An isoleucine on a strand of the target, a bacterial DUF6572 domain-containing protein, lies at the centre of this binding site. An 86-residue minibinder pairs a strand of its own with that strand and lays a helix alongside. Nothing here is measured in a laboratory: structures and outcomes alike are computed.

Target sequence: MSIDQSETVDIISQAPDGTVVLTISDHLEWDAENEHLLLLQEKLNSYFRFLESGEIYESYPCAKGANFLLSLVCQFRPTEVALGFLERVRSIAESAGCGFSWGPLNGAYIDDHN

Starting binder: SVVEEVVNVKDIELEALSPEGGIFSVKFGGLVFRRELSPEFLEVVRKGIKGKKSVTVTFDKDKKQLRISDDDVNILINNVDYEPLN

Predicted complex (target, then binder):
């Protein structure tokens, strides 16, 4: 297990409207013991620290004055428990002036059928 | 310790190796820059360079940070390794 994964922002990009997007890649299944949620919480906390500390402006100066979005891209469809957690994260992020969204890559979760 | 070049997008390689991801690489200045990226991160790069002939690539050797930029593109990739071309 690498602690560096929870402490590292991997990629930063900018949407056409100027919003600075921090993409979070999530490859884990949602388990009944909520171990996935705990790992995700740690990852989200590291992203919030990156934003709150101002470290983002050192790495990505054009972020000054921009809106932020944390974009979680999940491979597996969230459970009802996970959705409750994600909705709470969105509320907390928005109260701090940061957008939060989640969803699958290319419109479909890996375990969905058409 | 910053290197920068305008790079032809065909010299940026996005190799999907598995459902878990693949390899991002680009070559310039006598070096090859490489990082393993998830499918979601590869897609961010792919969409950013789509339709372009060239982009500016900037690499900070001290921070190991690579930037892909153009008029409407600004992508920063952390933890990028580099080595001399073979």
């Amino acid at each position: 297990m690498s602690i560096d994964q929870s402490e590292t922002v991997d990629i930063i990009s900018q949407a056409p409207d100027g919003t600075v997007v921090l993409t979070i890649s999530d490859h884990l299944e949602w388990d009944a013991e909520n171990e996935h949620l705990l790992l995700l919480q740690e990852k989200l906390n590291s992203y919030f620290r990156f934003l709150e500390s101002g470290e983002i402006y050192e790495s990505y100066p054009c972020a000054k004055g921009a809106n932020f979005l944390l974009s979680l891209v999940c491979q597996f469809r969230p459970t009802e428990v996970a959705l409750g957690f994600l909705e709470r994260v969105r509320s907390i992020a928005e109260s701090a002036g940061c957008g939060f969204s989640w969803g699958p890559l290319n419109g479909a979760y890996i375990d969905d059928h058409n | 310790s910053v290197v920068e070049e305008v790079v032809n997008v065909k010299d940026i390689e996005l190799e999907a190796l598995s459902p878990e991801g693949g390899i991002f690489s680009v070559k310039f200045g006598g070096l090859v820059f490489r990082r393993e990226l998830s499918p979601e991160f590869l897609e961010v790069v792919r969409k950013g360079i789509k339709g372009k002939k060239s982009v500016t690539v900037t690499f900070d050797k001290d921070k190991k940070q690579l930037r892909i930029s153009d008029d409407d593109v600004n992508i920063l990739i952390n933890n990028v390794d580099y080595e001399p071309l073979n």

The central isoleucine is target Ile11, initially surrounded by binder Phe41, Val44, Ile75 and Ile77. Beside it, target Asp10 forms a salt bridge with binder Arg35. Every change below is to the binder, and each variant is built on and compared with the running best, which is replaced only when a variant ranks higher.

## Variant 1: position 78

Q: Binder Asn78 hydrogen-bonds to the backbone of target Val9 and Asp10. What does Asn78→Gly do?

A: The variant ranks lower. Glycine keeps the backbone pairing with Asp10 but loses the bond to Val9. That loss, plus glycine's flexibility, probably loosens the end of the strand.

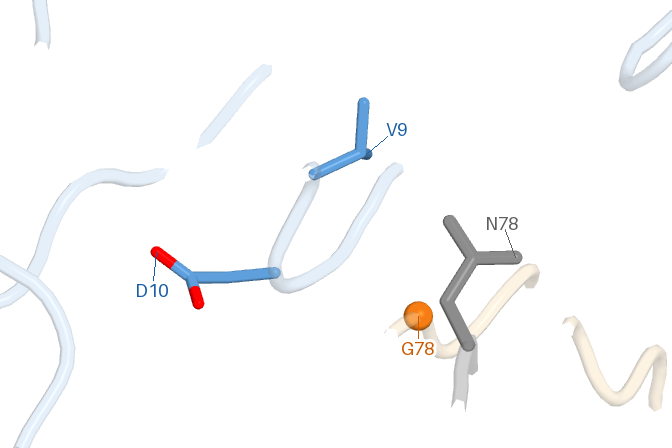
Asn78→Gly beside target Val9 and Asp10, with the old side chain gray, the new residue orange and the target's residues blue. Here and below, any dashes link polar atoms that lie close in one sampled model; the text counts only contacts that most of the models share.

## Variant 2: positions 38, 43 and 63

Q: Binder Ser38 hydrogen-bonds to target Ser25, Glu43 rests against target Leu105, and Lys63 grazes target Glu58. How do Ser38→Ala, Glu43→Ile and Lys63→Glu fare together?

A: Predicted affinity is lower. Ala38 loses the hydrogen bond, Ile43 still meets Leu105, and Glu63 has no lasting contact. The missing hydroxyl may matter, but no change is isolated.

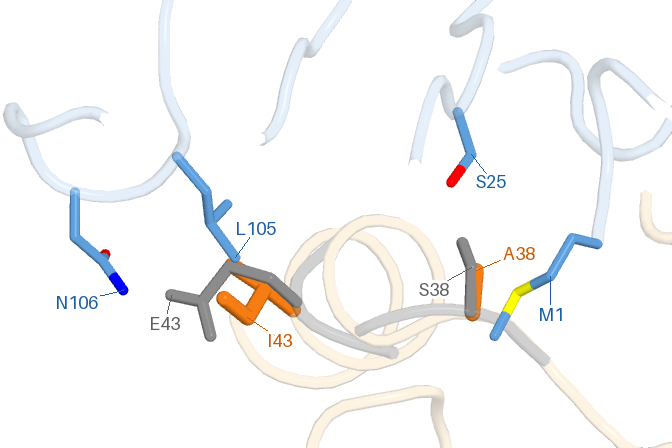
Glu43→Ile and Ser38→Ala near target Ser25, Leu105 and Asn106.

## Variant 3: positions 19, 76 and 77

Q: Binder Pro19 brushes target Gln75, Leu76 lies against target Ile12, Ser59 and Tyr60, and Ile77 meets target Ile11. What follows from Pro19→Val, Leu76→Val and Ile77→Leu?

A: This combination ranks lower. Val19 makes no steady contact, and Leu77 still meets Ile11. Val76 keeps its backbone bond to Ile12 but packs only against Tyr60, so its shorter reach may contribute.

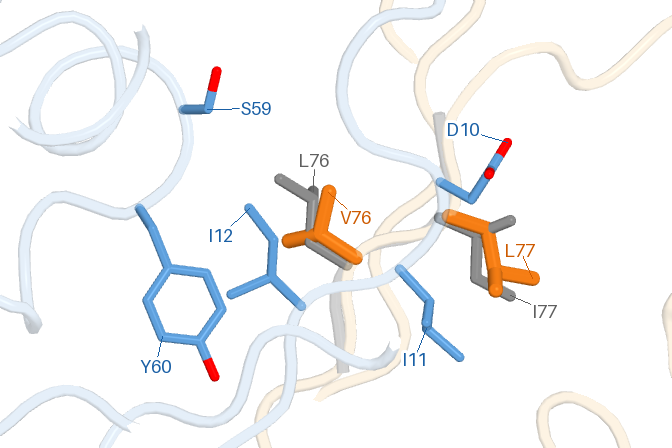
Leu76→Val and Ile77→Leu with target Ile11, Ile12, Ser59 and Tyr60.

## Variant 4: position 75

Q: Binder Ile75, on the pairing strand, leans on target Ile11. What happens with Ile75→Met?

A: Predicted affinity is lower. Methionine settles instead against target Ser13, a small, polar residue that is plausibly a poorer partner than Ile11 for a flexible, nonpolar chain.

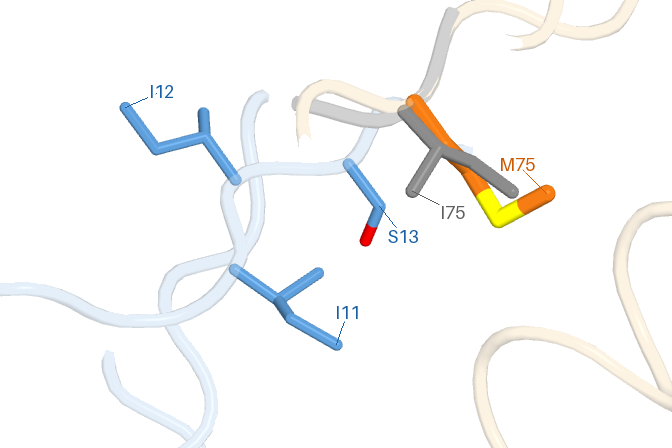
Ile75→Met beside target Ile11, Ile12 and Ser13.

## Variant 5: positions 19, 39 and 40

Q: Binder Pro19 and Pro39 skim target Gln75 and Leu105, respectively. Glu40, in the binder's helix, hydrogen-bonds to target Ser25 and touches Val73 and Leu105. What of Pro19→Ile, Pro39→Ala and Glu40→Asp?

A: The variant ranks far lower. Ile19 has no stable contact, while Ala39 and Asp40 keep the old partners, so the contacts do not explain a drop this large.

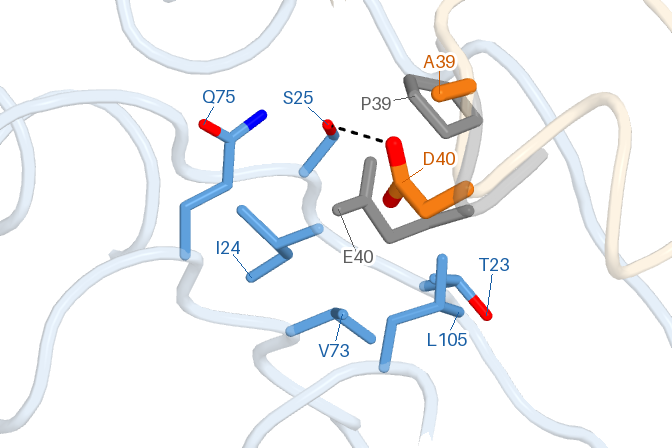
Glu40→Asp and Pro39→Ala near target Ser25, Val73 and Leu105.

## Variant 6: position 45

Q: Val45, in the binder's helix, only just reaches target Ile11. What does Val45→Ile do?

A: It ranks higher and becomes the running best. Isoleucine sits against Ile11, its extra carbon probably filling a small gap. Elsewhere, binder Pro19 and Glu40 gain hydrogen bonds to target Gln75, as does binder Asn74 to target Tyr60.

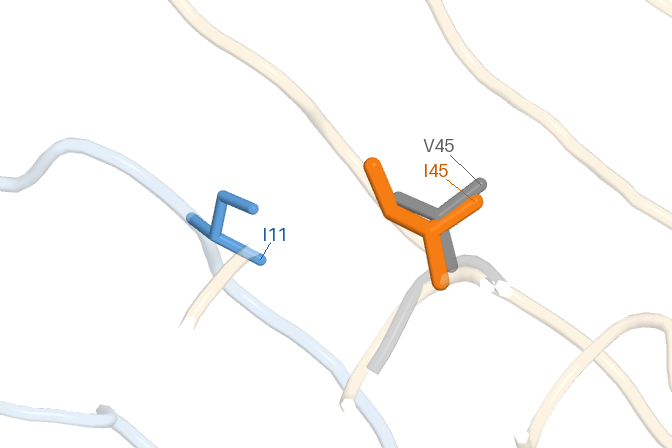
Val45→Ile beside target Ile11.

## Variant 7: position 40

Q: Binder Glu40 now hydrogen-bonds to target Ser25 and Gln75 while lying against Val73 and Leu105. How does Glu40→Tyr fare?

A: Predicted affinity is far lower. The modelled complex is too uncertain for new contacts to be read. The ring may simply be too bulky here.

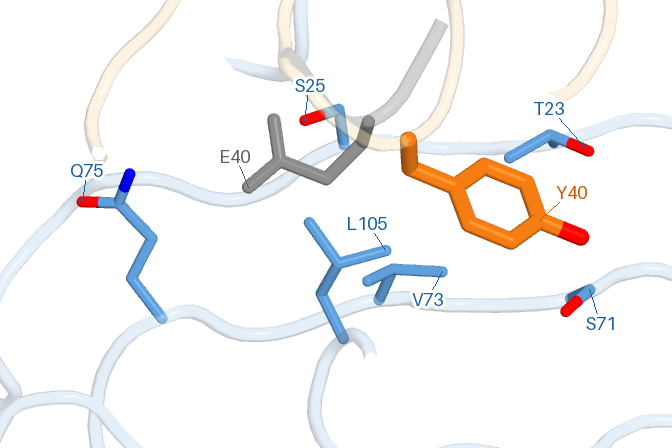
Glu40→Tyr with target Ser25, Val73, Gln75 and Leu105.

## Variant 8: position 36

Q: Glu36, on a binder strand, has no lasting contact with the target. What happens with Glu36→Val?

A: The variant ranks far lower. Valine makes no steady contact either, leaving the result unexplained by the interface. An effect on the binder's own fold is one possibility.

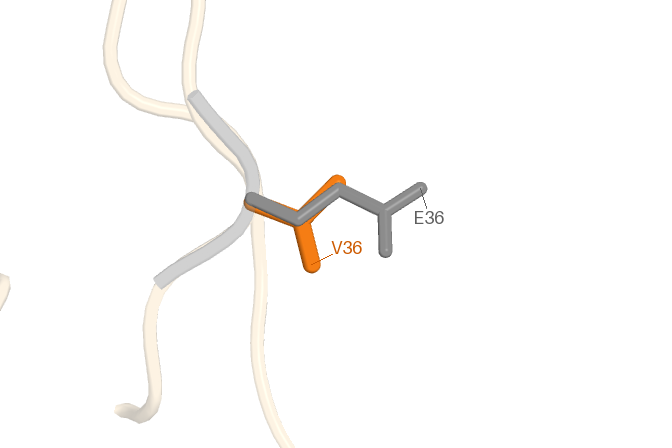
Glu36→Val, with no target residue near enough to draw.

## Variant 9: positions 31, 41 and 64

Q: Phe41, in the binder's helix, nestles among target Asp10, Ile11, Thr23 and Ser25, while binder Leu31 and Lys64 lack steady target contacts. What follows from Leu31→Tyr, Phe41→His and Lys64→Arg?

A: Predicted affinity is higher, and all three changes carry forward. His41 keeps the ring's partners and adds a hydrogen bond to the Thr23 backbone. Tyr31 and Arg64 stay unengaged. A polar ring plausibly suits this partly polar patch, though histidine is not tested alone.

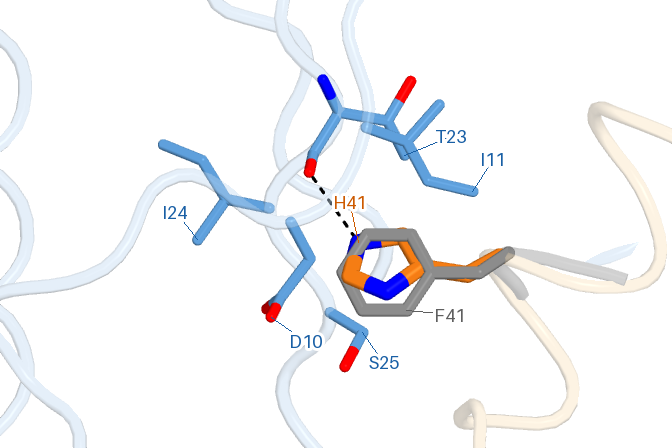
Phe41→His among target Asp10, Ile11, Thr23 and Ser25.

## Variant 10: position 43

Q: Glu43, in the binder's helix, rests against target Leu105. What does Glu43→Asp do?

A: The ranking is essentially unchanged, so Glu43 stays. Aspartate also meets Leu105, suggesting that either length of acidic side chain serves.

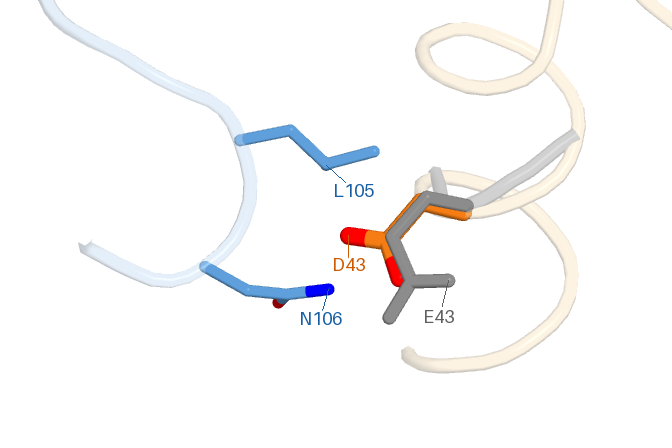
Glu43→Asp near target Leu105 and Asn106.

## Variant 11: position 19

Q: Pro19, in a binder loop, hydrogen-bonds through its backbone to target Gln75. How does Pro19→Arg fare?

A: It ranks higher and joins the running best. Arginine keeps that bond, adds hydrogen bonds to Gln75 and the backbone of target His27, and lies along target Gln75, Phe76 and Ile110. Binder Glu20 also meets His27. A long chain with a polar tip seems to reach surface that proline cannot.

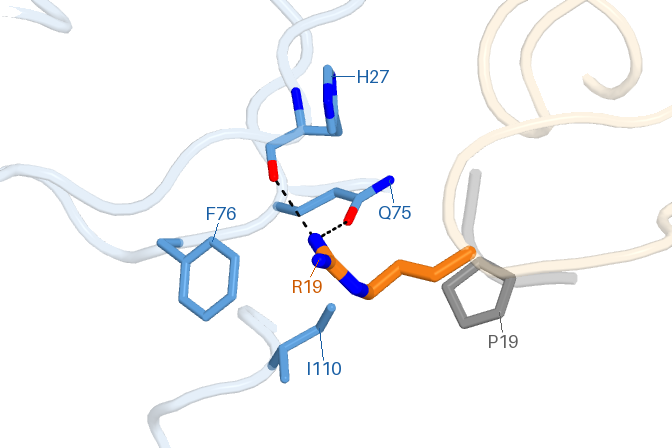
Pro19→Arg with target His27, Gln75, Phe76 and Ile110.

## Variant 12: position 77

Q: Binder Ile77, on the pairing strand, presses against target Ile11. What happens with Ile77→Arg?

A: Predicted affinity is much lower. Arginine touches target Ser59 instead, binder Leu76 loses its Ser59 contact, and binder Asn74 loses its backbone bond to target Tyr60. A long, charged chain probably disrupts the nonpolar cluster around Ile11.

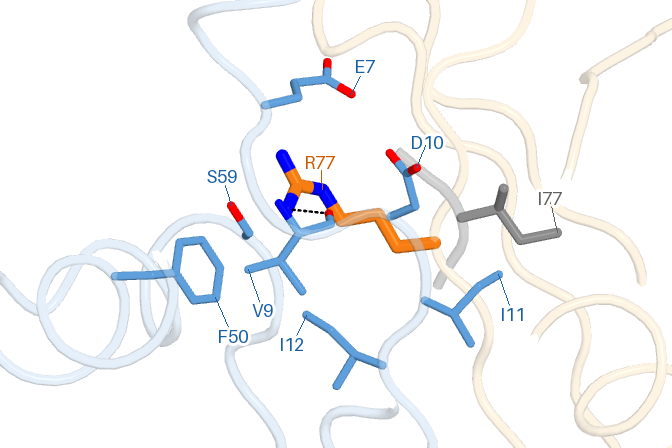
Ile77→Arg near target Ile11, Ile12 and Ser59.

## Variant 13: position 43

Q: Binder Glu43 still lies against target Leu105. What does Glu43→Leu do?

A: The variant ranks lower. Leucine touches Leu105 too, so contacts offer no explanation. With aspartate tolerated and isoleucine part of a lower-ranked variant, this position may prefer an acidic or polar residue.

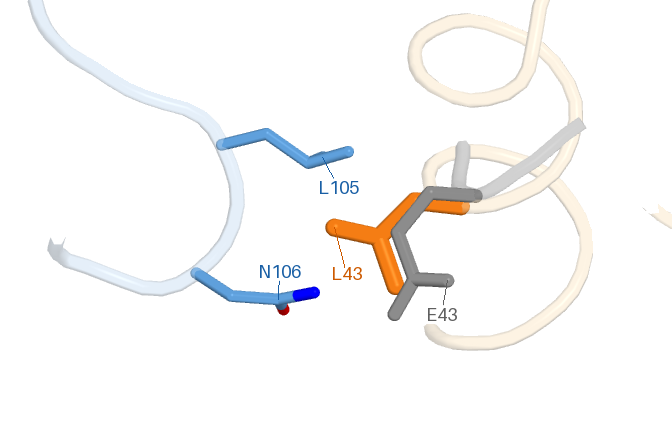
Glu43→Leu beside target Leu105 and Asn106.

## Variant 14: position 40

Q: Binder Glu40 sits among target Ser25, Val73, Gln75 and Leu105. What follows from Glu40→Arg?

A: This change ranks far lower. Arg40 touches Val73 and Leu105 but loses glutamate's hydrogen bonds, and binder Arg19 loses its bond to target His27 and much of its hold on Gln75. As with tyrosine, size may be the trouble, perhaps worsened by repulsion between the arginines.

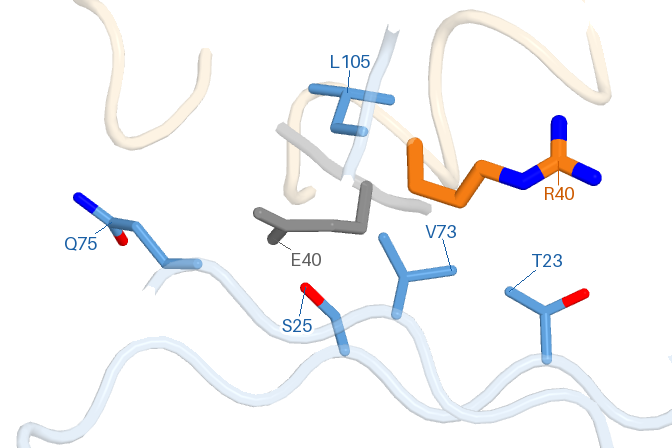
Glu40→Arg among target Ser25, Val73, Gln75 and Leu105.

## Variant 15: position 44

Q: In the running best, Val44 of the binder's helix touches target Thr23. How does Val44→Phe fare?

A: Predicted affinity is far lower. The ring meets target Ile11 and Ser13, while binder Glu40 loses its bond to target Ser25. The added bulk may push the helix out of place.

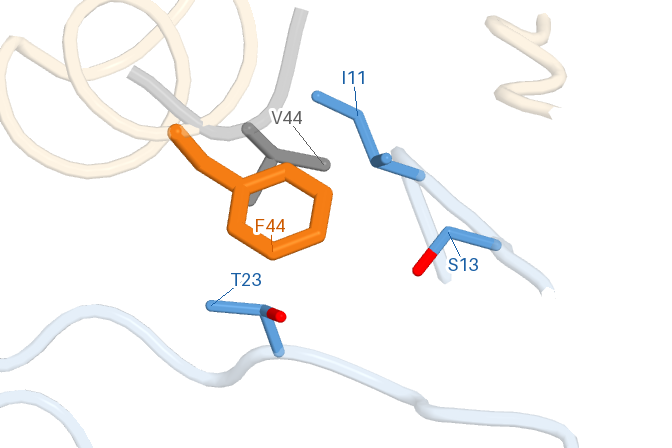
Val44→Phe with target Ile11, Ser13 and Thr23.

## Variant 16: positions 19, 74 and 76

Q: Binder Arg19 spans target His27, Gln75, Phe76 and Ile110; Asn74 holds target Tyr60; and Leu76 meets target Ile12, Ser59 and Tyr60. What of Arg19→Lys, Asn74→Asp and Leu76→Met?

A: Together they rank lower. Lys19 merely grazes Gln75, and Met76 keeps its backbone pairing but packs only against Tyr60. These losses may outweigh Asp74's hydrogen bonds to target Gln14 and Tyr60, though the effects cannot be separated.

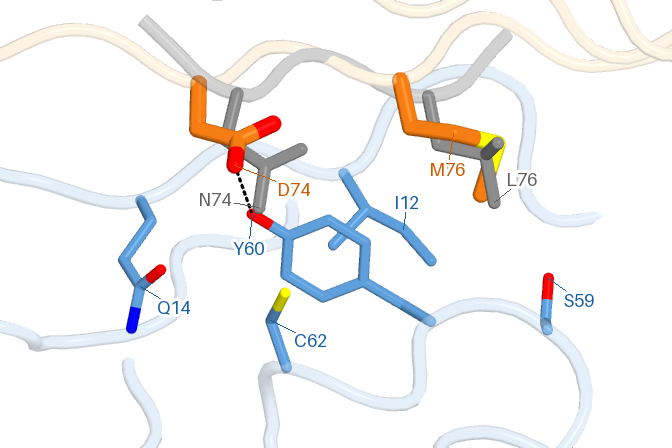
Leu76→Met and Asn74→Asp near target Ile12, Gln14, Ser59 and Tyr60.

## Variant 17: positions 63, 67 and 75

Q: Binder Lys63 brushes target Glu58, Arg67 now has no steady partner, and Ile75 only skims target Ile11, Ile12 and Ser13. What happens with Lys63→Phe, Arg67→Val and Ile75→His?

A: Predicted affinity is about level, and none is kept. His75 hydrogen-bonds to Ser13, while Phe63 and Val67 make no lasting contact. Gains elsewhere, including backbone pairing of binder Asn74 with target Gln14, may offset contacts lost at target Ser25 and Leu105.

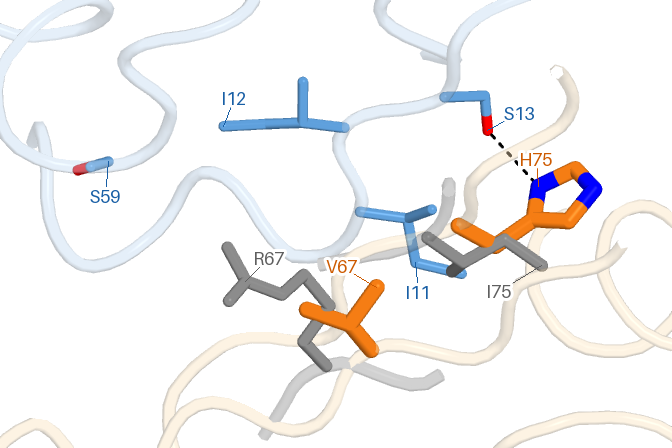
Ile75→His and Arg67→Val with target Ile11, Ser13 and Ser59.

## Variant 18: position 40

Q: Binder Glu40 hydrogen-bonds to target Ser25 and Gln75 and touches Val73 and Leu105. What does Glu40→Pro do?

A: It ranks about the same, so Glu40 stays. Proline rests against Ser25 and Val73 without those bonds, and binder Arg19 and Glu20 lose some contacts. Proline often suits a helix's first turn, and fit may matter more here than hydrogen bonding.

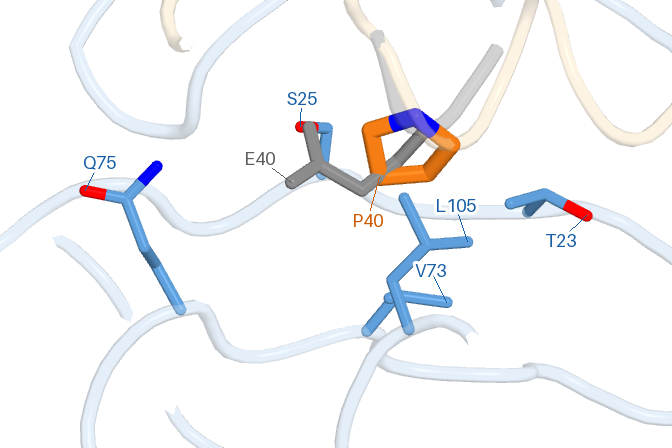
Glu40→Pro beside target Ser25, Val73, Gln75 and Leu105.

## The resulting design

The overall best is variant 11, which ranks far higher than the start. It carries Pro19→Arg, Leu31→Tyr, Phe41→His, Val45→Ile and Lys64→Arg.

Final binder: SVVEEVVNVKDIELEALSREGGIFSVKFGGYVFRRELSPEHLEVIRKGIKGKKSVTVTFDKDKRQLRISDDDVNILINNVDYEPLN

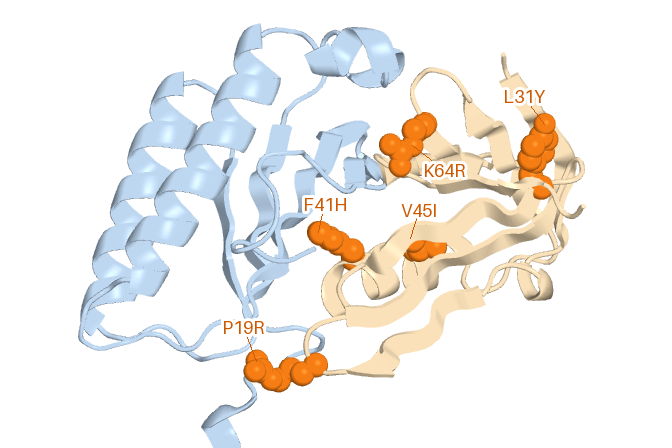
The whole final complex, with the target pale blue, the binder pale orange and side chains that differ from the start as orange spheres.

## What this target wants

The predictions favor a binder strand paired with target Asp10 and Ile12, with Leu76 reaching target Ser59 and Tyr60 and Asn78 bonding to target Val9. Around target Ile11 they favor branched, nonpolar side chains, especially isoleucine at binder positions 45 and 77.

Toward target Thr23 and Ser25, the favored design turns polar, using Ser38, Glu40 and His41, although proline also serves at 40. Binder Arg19 extends the interface to target His27, Gln75, Phe76 and Ile110, and Arg35 supplies the salt bridge to target Asp10.

On the binder, the predictions argue most strongly against bulky residues at 40 and 44, arginine at 77, and valine at 36, despite that position's lack of steady target contact. They also disfavor glycine at 78, methionine at 75 and leucine at 43.